Client: My target is the putative RNase MJ0125 from Methanocaldococcus jannaschii, and the site is a patch of helices and adjoining loops.

Target sequence: MPKRDIKAFLYDILSYMDDIINFTKDMDYEEFINNKAIKYAVIRCLEVIGEAVKKIPKDIREKYPHIPFKELAGMRDKLIHQYFGVDYLTVWETAKYEIPEIKKEFEKIIKDLEEK

Starting nanobody: QVQLQESGGGLVQAGGSLRLSCTTSGFLVDKKRKSWFRQAPGEEREFVGAISYTEIKTYYADSVKGRFTISRDNAKNTFYLQMNSLKTEDTAVYYCAAERDFVVGRDFNEDDYYWGQGTQVTVSS

Predicted complex (target, then binder):
């Protein structure tokens, strides 16, 4: 069975967050809502982030109680169950304004792990 | 941790106006969609209105459209409900609410929110 490095999961999460940031860069909501490829790419990144977050050990998650790990981990299920009921404005606001702040918190986790 | 606190409730005559405020705190709470709900005695909590972070969309229950206005001041971590042309049917406990992270559905589901403690609004005839 493959062994997994928690830092590898964290770097994968950061990479998808960077993709979201790049996809929404220099874009407003009207441009986003009218670009099916970007909408679906952002949703896919959010789903993958959700799956990767599930692999973060509980003891690490408990050290950072302000980070919404439970909500991140559940995001793929929410996006699948609500496929025709997805609020794309909420997806846009999450991608554009929340993901950059959450990325900063994940960078702190990696820094803490490397200093030990 | 996320906290919400309502203020501005009270007694008002029918036809009158009242403004509710909600202050919020917590990681990323200022970036969430904000909502007002209300609950009359013996009834289920009902959606009143919501406003997106960017204010691009506002949402209202049919029973309050044209009378109530939701707004937000993101710099002050505060959002508001302006209630005009009040009716006795508007009597309820009013709750402010902020969505949890990553609520991406169009439904206004109670499990998707952090809740305030509620403030009483009483509209007398």
């Amino acid at each position: 069975m493959p062994k997994r490095d928690i830092k590898a999961f964290l770097y994968d999460i950061l990479s998808y967050m960077d993709d979201i940031i790049n996809f929404t860069k220099d874009m407003d909501y009207e441009e986003f809502i009218n670009n099916k490829a970007i909408k679906y790419a952002v949703i896919r990144c959010l789903e993958v982030i959700g799956e990767a977050v599930k692999k973060i050990p509980k003891d690490i998650r408990e050290k950072y109680p302000h980070i919404p790990f439970k909500e991140l981990a559940g995001m793929r299920d929410k996006l699948i169950h609500q496929y025709f009921g997805v609020d794309y404005l909420t997806v846009w606001e999450t991608a554009k304004y929340e993901i950059p702040e959450i990325k900063k918190e994940f960078e702190k986790i990696i820094k803490d792990l490397e200093e030990k | 941790q996320v906290q919400l606190q309502e203020s501005g409730g009270g007694l008002v005559q029918a036809g009158g106006s009242l403004r509710l405020s909600c202050t919020t705190s917590g990681f990323l709470v200022d970036k969430k969609r904000k909502s007002w709900f209300r609950q009359a005695p013996g009834e289920e909590r009902e959606f009143v209105g919501a406003i997106s972070y960017t204010e691009i969309k506002t949402y209202y229950a049919d029973s309050v459209k044209g009378r109530f206005t939701i707004s937000r001041d993101n710099a002050k971590n505060t959002f508001y409900l302006q209630m005009n042309s009040l009716k006795t049917e508007d009597t309820a406990v009013y709750y402010c609410a902020a969505e949890r992270d990553f609520v991406v559905g169009r439904d206004f589901n109670e499990d998707d929110y952090y809740w305030g403690q509620g403030t009483q609004v009483t509209v007398s005839s």

Consultant: All structures and binding effects here are computed, not measured. Numbering runs sequentially along each chain, without an antibody scheme.

Client: What does Val103→Gln + Val104→Tyr do in the binder's CDR3?

Consultant: Computed binding holds level, so neither is kept. Both valines only graze the target. In a shifted pose, Gln103 finds no steady partner, while Tyr104 hydrogen-bonds to the backbone of target Ala73 and Gly74. Losing the salt bridge from binder Arg33 to target Asp87 may offset that.

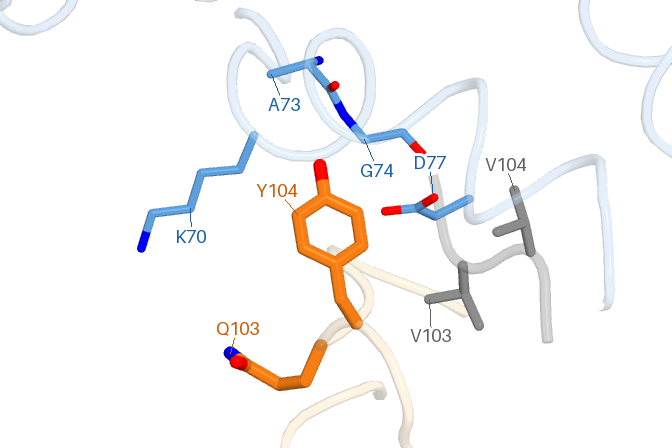
Val103→Gln + Val104→Tyr near target Ala73, Gly74 and Asp77, with the old binder overlaid on the new pose, old side chains gray, new ones orange and target residues blue. Only one of the repeated predictions is pictured each time, with dashes for its possible hydrogen bonds; the discussion ignores those that don't recur across predictions.

Client: And Arg33→Lys + Tyr53→Ile + Val104→Asn?

Consultant: This is predicted to destabilize the complex severely, leaving no reliable pose. Arg33 originally pairs with target Asp87, and Tyr53 rests against target Tyr97. Disturbing either could be responsible.

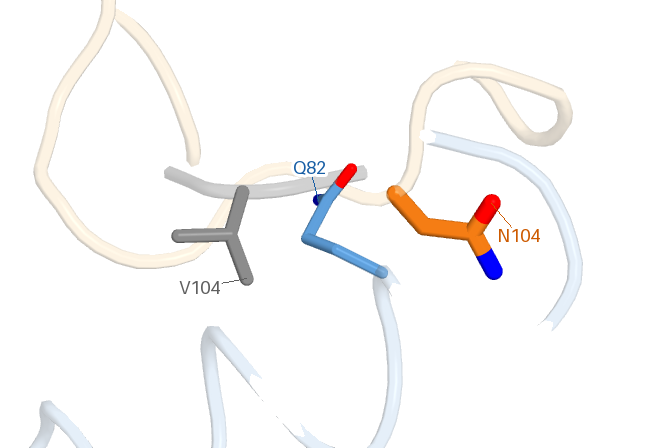
Val104→Asn near target Gln82, with the old binder overlaid on the new pose.

Client: What about Phe27→Asn + Tyr59→Lys?

Consultant: Computed binding drops steeply, and the binder's placement becomes uncertain. Phe27 in CDR1 covers target His66, Pro68 and Glu105, while Tyr59 in CDR2 hydrogen-bonds to target Asp87. Small, polar asparagine probably cannot match the ring's packing, though either replacement may hurt.

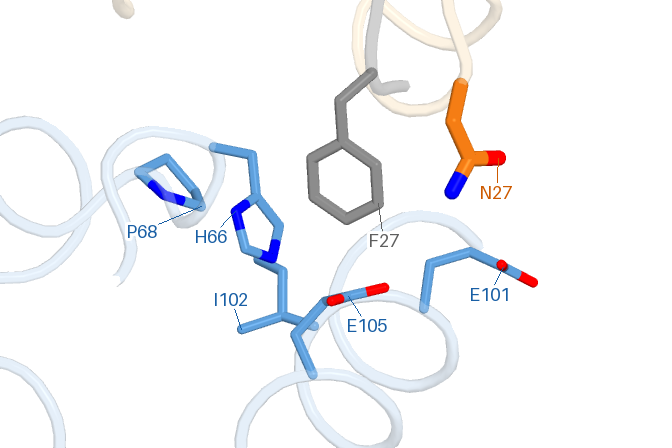
Phe27→Asn beside target His66, Pro68 and Glu105.

Client: How does Glu55→Gly + Phe102→Leu fare?

Consultant: The modelled interface is about as good, so the starting design stays. Position 55 has no steady contact either way. Phe102 meets target Met75 and Thr94; leucine retains Met75 and reaches target Glu71 and Lys78, suggesting another hydrophobic side chain can serve.

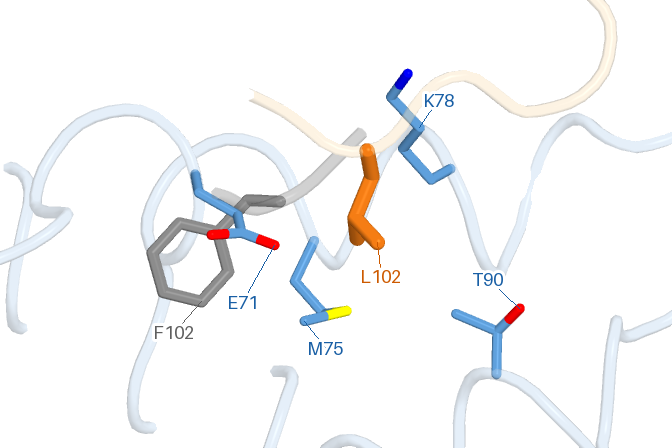
Phe102→Leu near target Glu71, Met75 and Lys78, with the old binder overlaid on the new pose.

Client: And Ile56→Phe + Lys57→Ile + Asp101→Tyr?

Consultant: Computed binding goes up, making this the best design so far. Asp101 holds a negative charge near target Glu71, whereas tyrosine packs against that residue and target Lys78. Both CDR2 replacements loosen contact with target Leu89, so relieving the repulsion is the likeliest benefit, although this round doesn't isolate it.

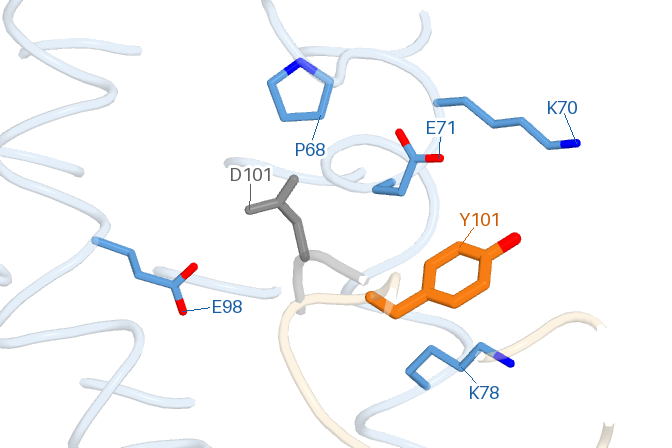
Asp101→Tyr beside target Glu71 and Lys78.

Client: From there, what about Thr54→Ser + Ile57→Lys + Gly105→Thr?

Consultant: Predicted stability hardly moves, and none is adopted. Serine preserves threonine's hydrogen bonds to target Glu93, Lys57 regains target Leu89, and Thr105 reaches target Lys78, Gln82 and Gly85. The added contacts bring no evident advantage.

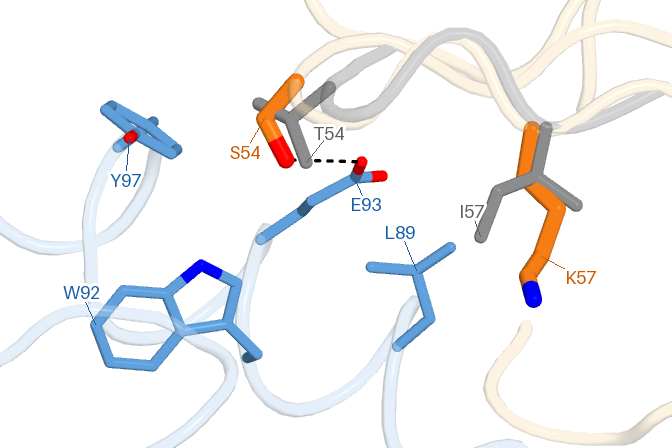
Thr54→Ser + Ile57→Lys near target Leu89, Glu93 and Tyr97.

Client: What happens with Lys32→His + Ser52→Phe + Asp112→Glu?

Consultant: The modelled interface deteriorates badly, with no dependable pose. Two salt bridges are at stake: binder Lys32 to target Glu98, and binder Asp112 to target Lys78. Mostly neutral histidine and longer glutamate may disrupt them. Ser52 only skims the target, and phenylalanine's effect there is unclear.

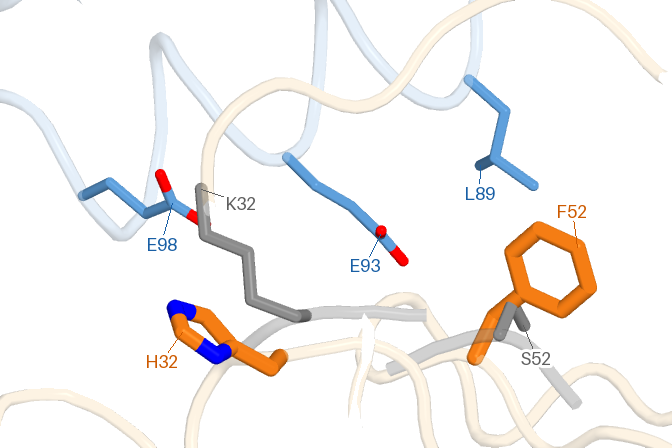
Lys32→His + Ser52→Phe near target Leu89, Glu93 and Glu98.

Client: And Thr54→Ser + Phe102→Leu + Gly105→Pro?

Consultant: Computed binding is essentially unchanged, so nothing carries forward. Phe102 by now nestles among target Pro68, Leu72, Met75 and Ile102. Leucine instead meets target Met75, Leu79 and Val91, apparently a comparable hydrophobic seat. Ser54 still holds target Glu93, and Pro105 makes no lasting contact.

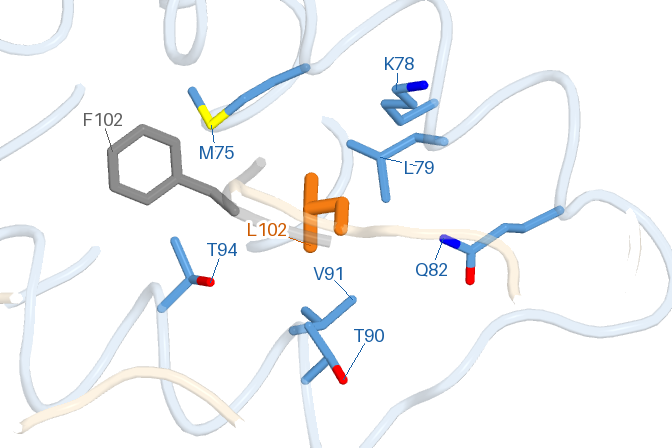
Phe102→Leu among target Met75, Leu79 and Val91.

Client: How about Tyr53→His + Tyr101→Trp?

Consultant: The pair is predicted to leave stability much the same, and both tyrosines stay. His53 still lies against target Tyr97, while Trp101 keeps target Glu71 and Lys78 and adds Lys70. Other rings seem able to do these jobs.

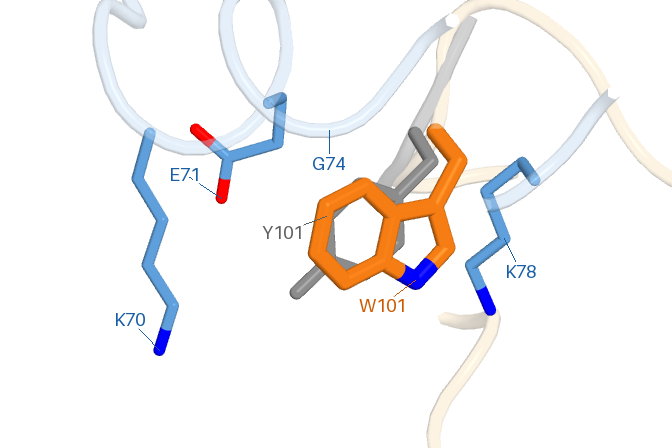
Tyr101→Trp beside target Lys70, Glu71 and Lys78.

Client: What comes of Lys32→His + Arg33→Asn + Thr54→Lys?

Consultant: Computed binding falls sharply, and no trustworthy pose emerges. The original residues engage target Glu98, Asp87 and Glu93, respectively. Removing two positive charges probably weakens the hold on this acidic surface, and a lysine at 54 doesn't rescue it.

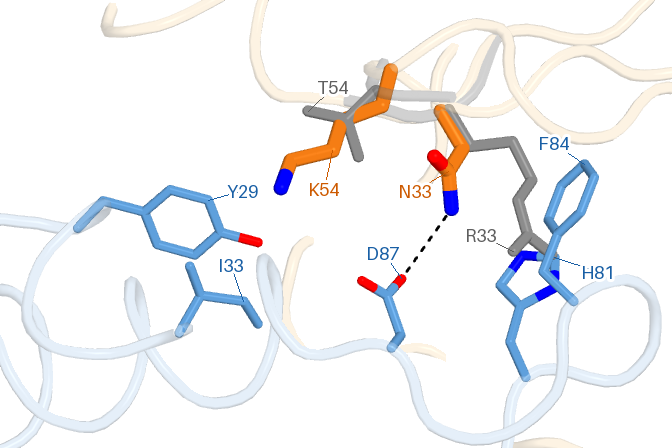
Arg33→Asn + Thr54→Lys with target Tyr29, Phe84 and Asp87, the old binder overlaid on the new pose.

Client: And Gly105→Thr + Arg106→Tyr?

Consultant: The modelled interface improves slightly, and both are kept. Where glycine only brushes target Gln82, Thr105 hydrogen-bonds to it. Arg106 has no steady partner, but Tyr106 pairs backbone to backbone with target Gly85, as binder Val104 now does with target Asp87. CDR3 appears to settle along this target loop.

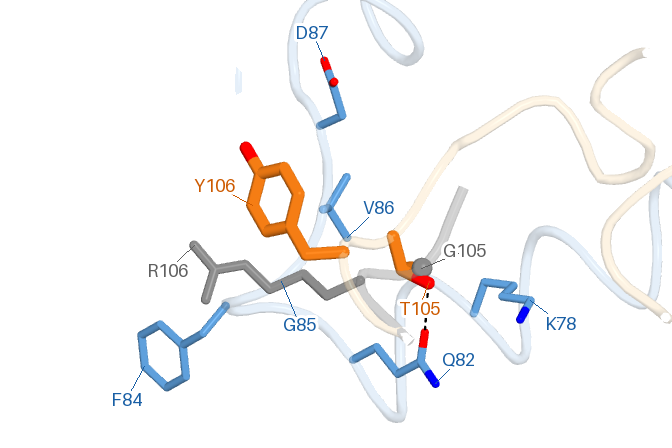
Gly105→Thr + Arg106→Tyr along target Gln82, Gly85 and Asp87.

Client: What does Thr54→Ser + Asp107→Tyr do?

Consultant: It is predicted to stabilize the complex a little, becoming the best design so far. Tyr107 leans on target Gln82, which aspartate scarcely reaches, and Ser54 maintains the bonds to target Glu93. Serine also appears in two neutral rounds, so tyrosine is the likelier contributor, though it is never tried alone.

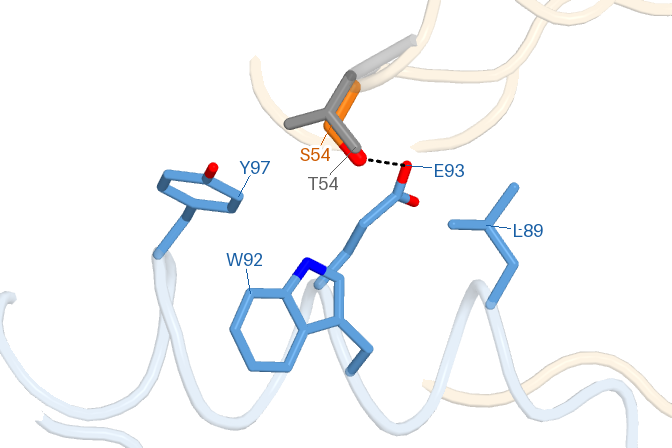
Thr54→Ser beside target Glu93 and Tyr97.

Client: How about Tyr101→Gly + Thr105→Gly?

Consultant: Computed binding goes down. Position 101 gives up its packing against target Glu71, Gly74 and Lys78, and 105 loses its hydrogen bond to target Gln82. Two glycines may also make the loop floppier.

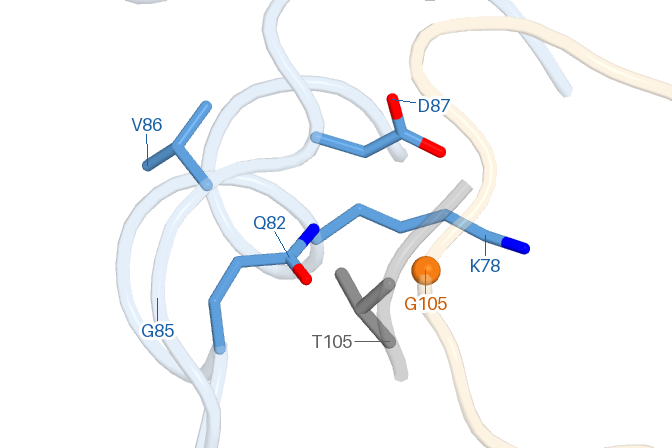
Thr105→Gly near target Gln82, Gly85 and Val86.

Client: And Arg100→Gly + Tyr101→Asp + Thr105→Pro?

Consultant: These are predicted to destabilize the complex greatly, leaving the pose unresolved. Glycine cannot form Arg100's salt bridge to target Glu71, aspartate restores a negative charge nearby, and proline lacks threonine's hydrogen-bonding groups. Each could contribute.

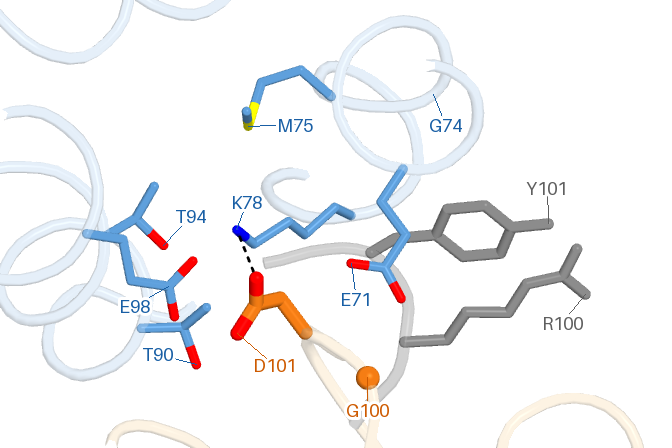
Arg100→Gly + Tyr101→Asp near target Glu71 and Lys78.

Client: What about Leu28→Phe + Ser52→Tyr + Tyr101→Ser?

Consultant: The modelled interface comes out even, so these aren't retained. Phe28 adds target Pro68 and Glu105 to leucine's contacts. Tyr52 reaches beyond serine, hydrogen-bonding to target Asp87 and covering Leu89. Ser101 loses the ring's packing, so gains and losses may cancel.

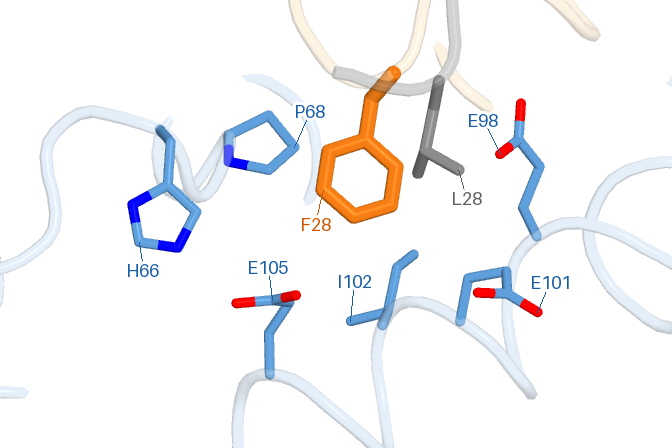
Leu28→Phe among target Pro68, Glu101, Ile102 and Glu105.

Client: How does Tyr53→Asn + Arg100→Tyr + Val104→Tyr turn out?

Consultant: Computed binding goes down a long way. Asn53 keeps its backbone bond to target Glu93 but loses target Tyr97. Tyr100 touches target Glu71 without arginine's salt bridge. Tyr104 preserves valine's backbone bonds, which casts more suspicion on the other two.

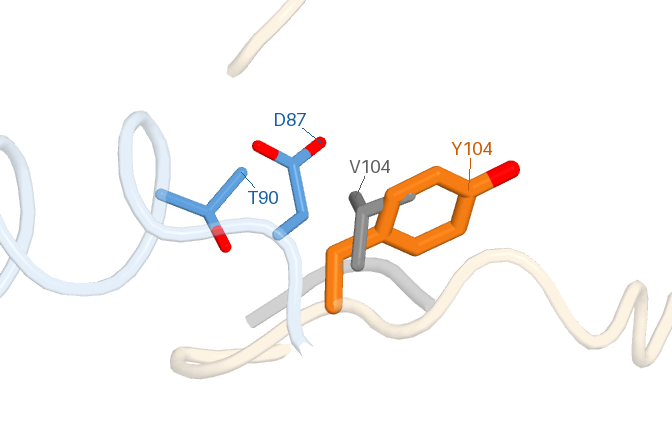
Val104→Tyr beside target Asp87 and Thr90.

Client: And Phe102→Thr + Tyr114→Glu?

Consultant: The modelled interface deteriorates greatly. Thr102 holds only target Thr94, abandoning the hydrophobic cluster around target Leu72 and Met75. Glu114 trades a hydrogen bond to target Glu71 for a like charge beside it. Lost packing and repulsion plausibly both matter.

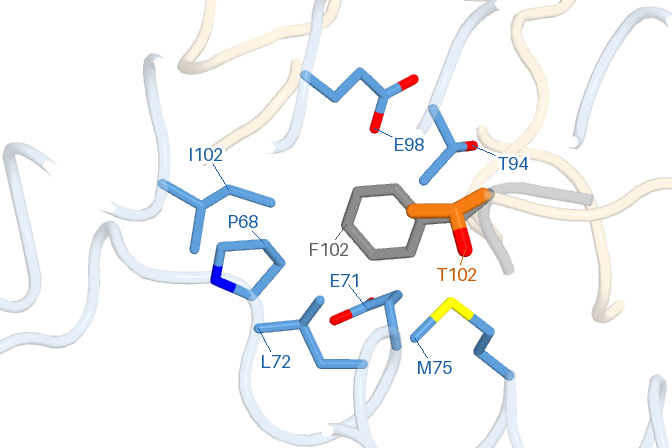
Phe102→Thr among target Leu72, Met75, Thr94 and Ile102.

Client: Which design is best overall?

Consultant: The one carrying Thr54→Ser + Ile56→Phe + Lys57→Ile + Asp101→Tyr + Gly105→Thr + Arg106→Tyr + Asp107→Tyr. Its computed binding is far above the starting design's, and its interface is confidently predicted.

Final sequence: QVQLQESGGGLVQAGGSLRLSCTTSGFLVDKKRKSWFRQAPGEEREFVGAISYSEFITYYADSVKGRFTISRDNAKNTFYLQMNSLKTEDTAVYYCAAERYFVVTYYFNEDDYYWGQGTQVTVSS

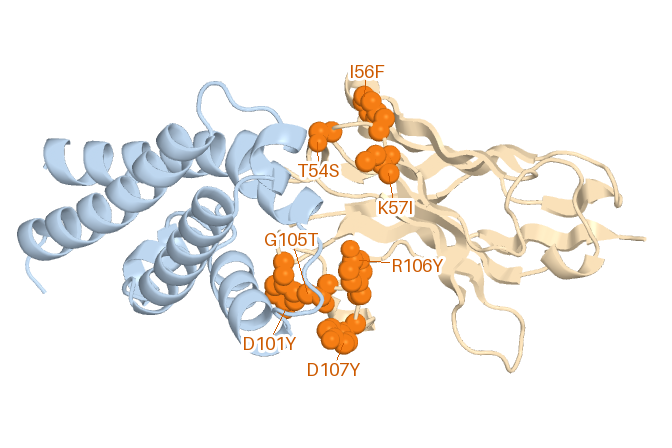
The whole final complex, target pale blue and binder pale orange, with side chains that differ from the start as orange spheres.

Client: So what does this target want from a binder?

Consultant: The predictions favor a hydrophobic center in CDR3: phenylalanine or leucine at 102, with Val103, against the surface around target Met75. At binder 101 they favor an uncharged ring, although serine is tolerated alongside larger residues at 28 and 52. Binder 104 and 106 supply backbone bonds to target Asp87 and Gly85, while Thr105 and Tyr107 engage target Gln82.

Around that center, they favor rings at binder 27 and 53, facing target Pro68 and Tyr97, and complementary charges: binder Lys32, Arg33, Arg100 and Asp112 opposite target Glu98, Asp87, Glu71 and Lys78. They disfavor giving up those salt bridges, placing acids near target Glu71, or putting small polar residues at binder 27, 53 or 102. Because every round combines replacements, each preference remains an inference.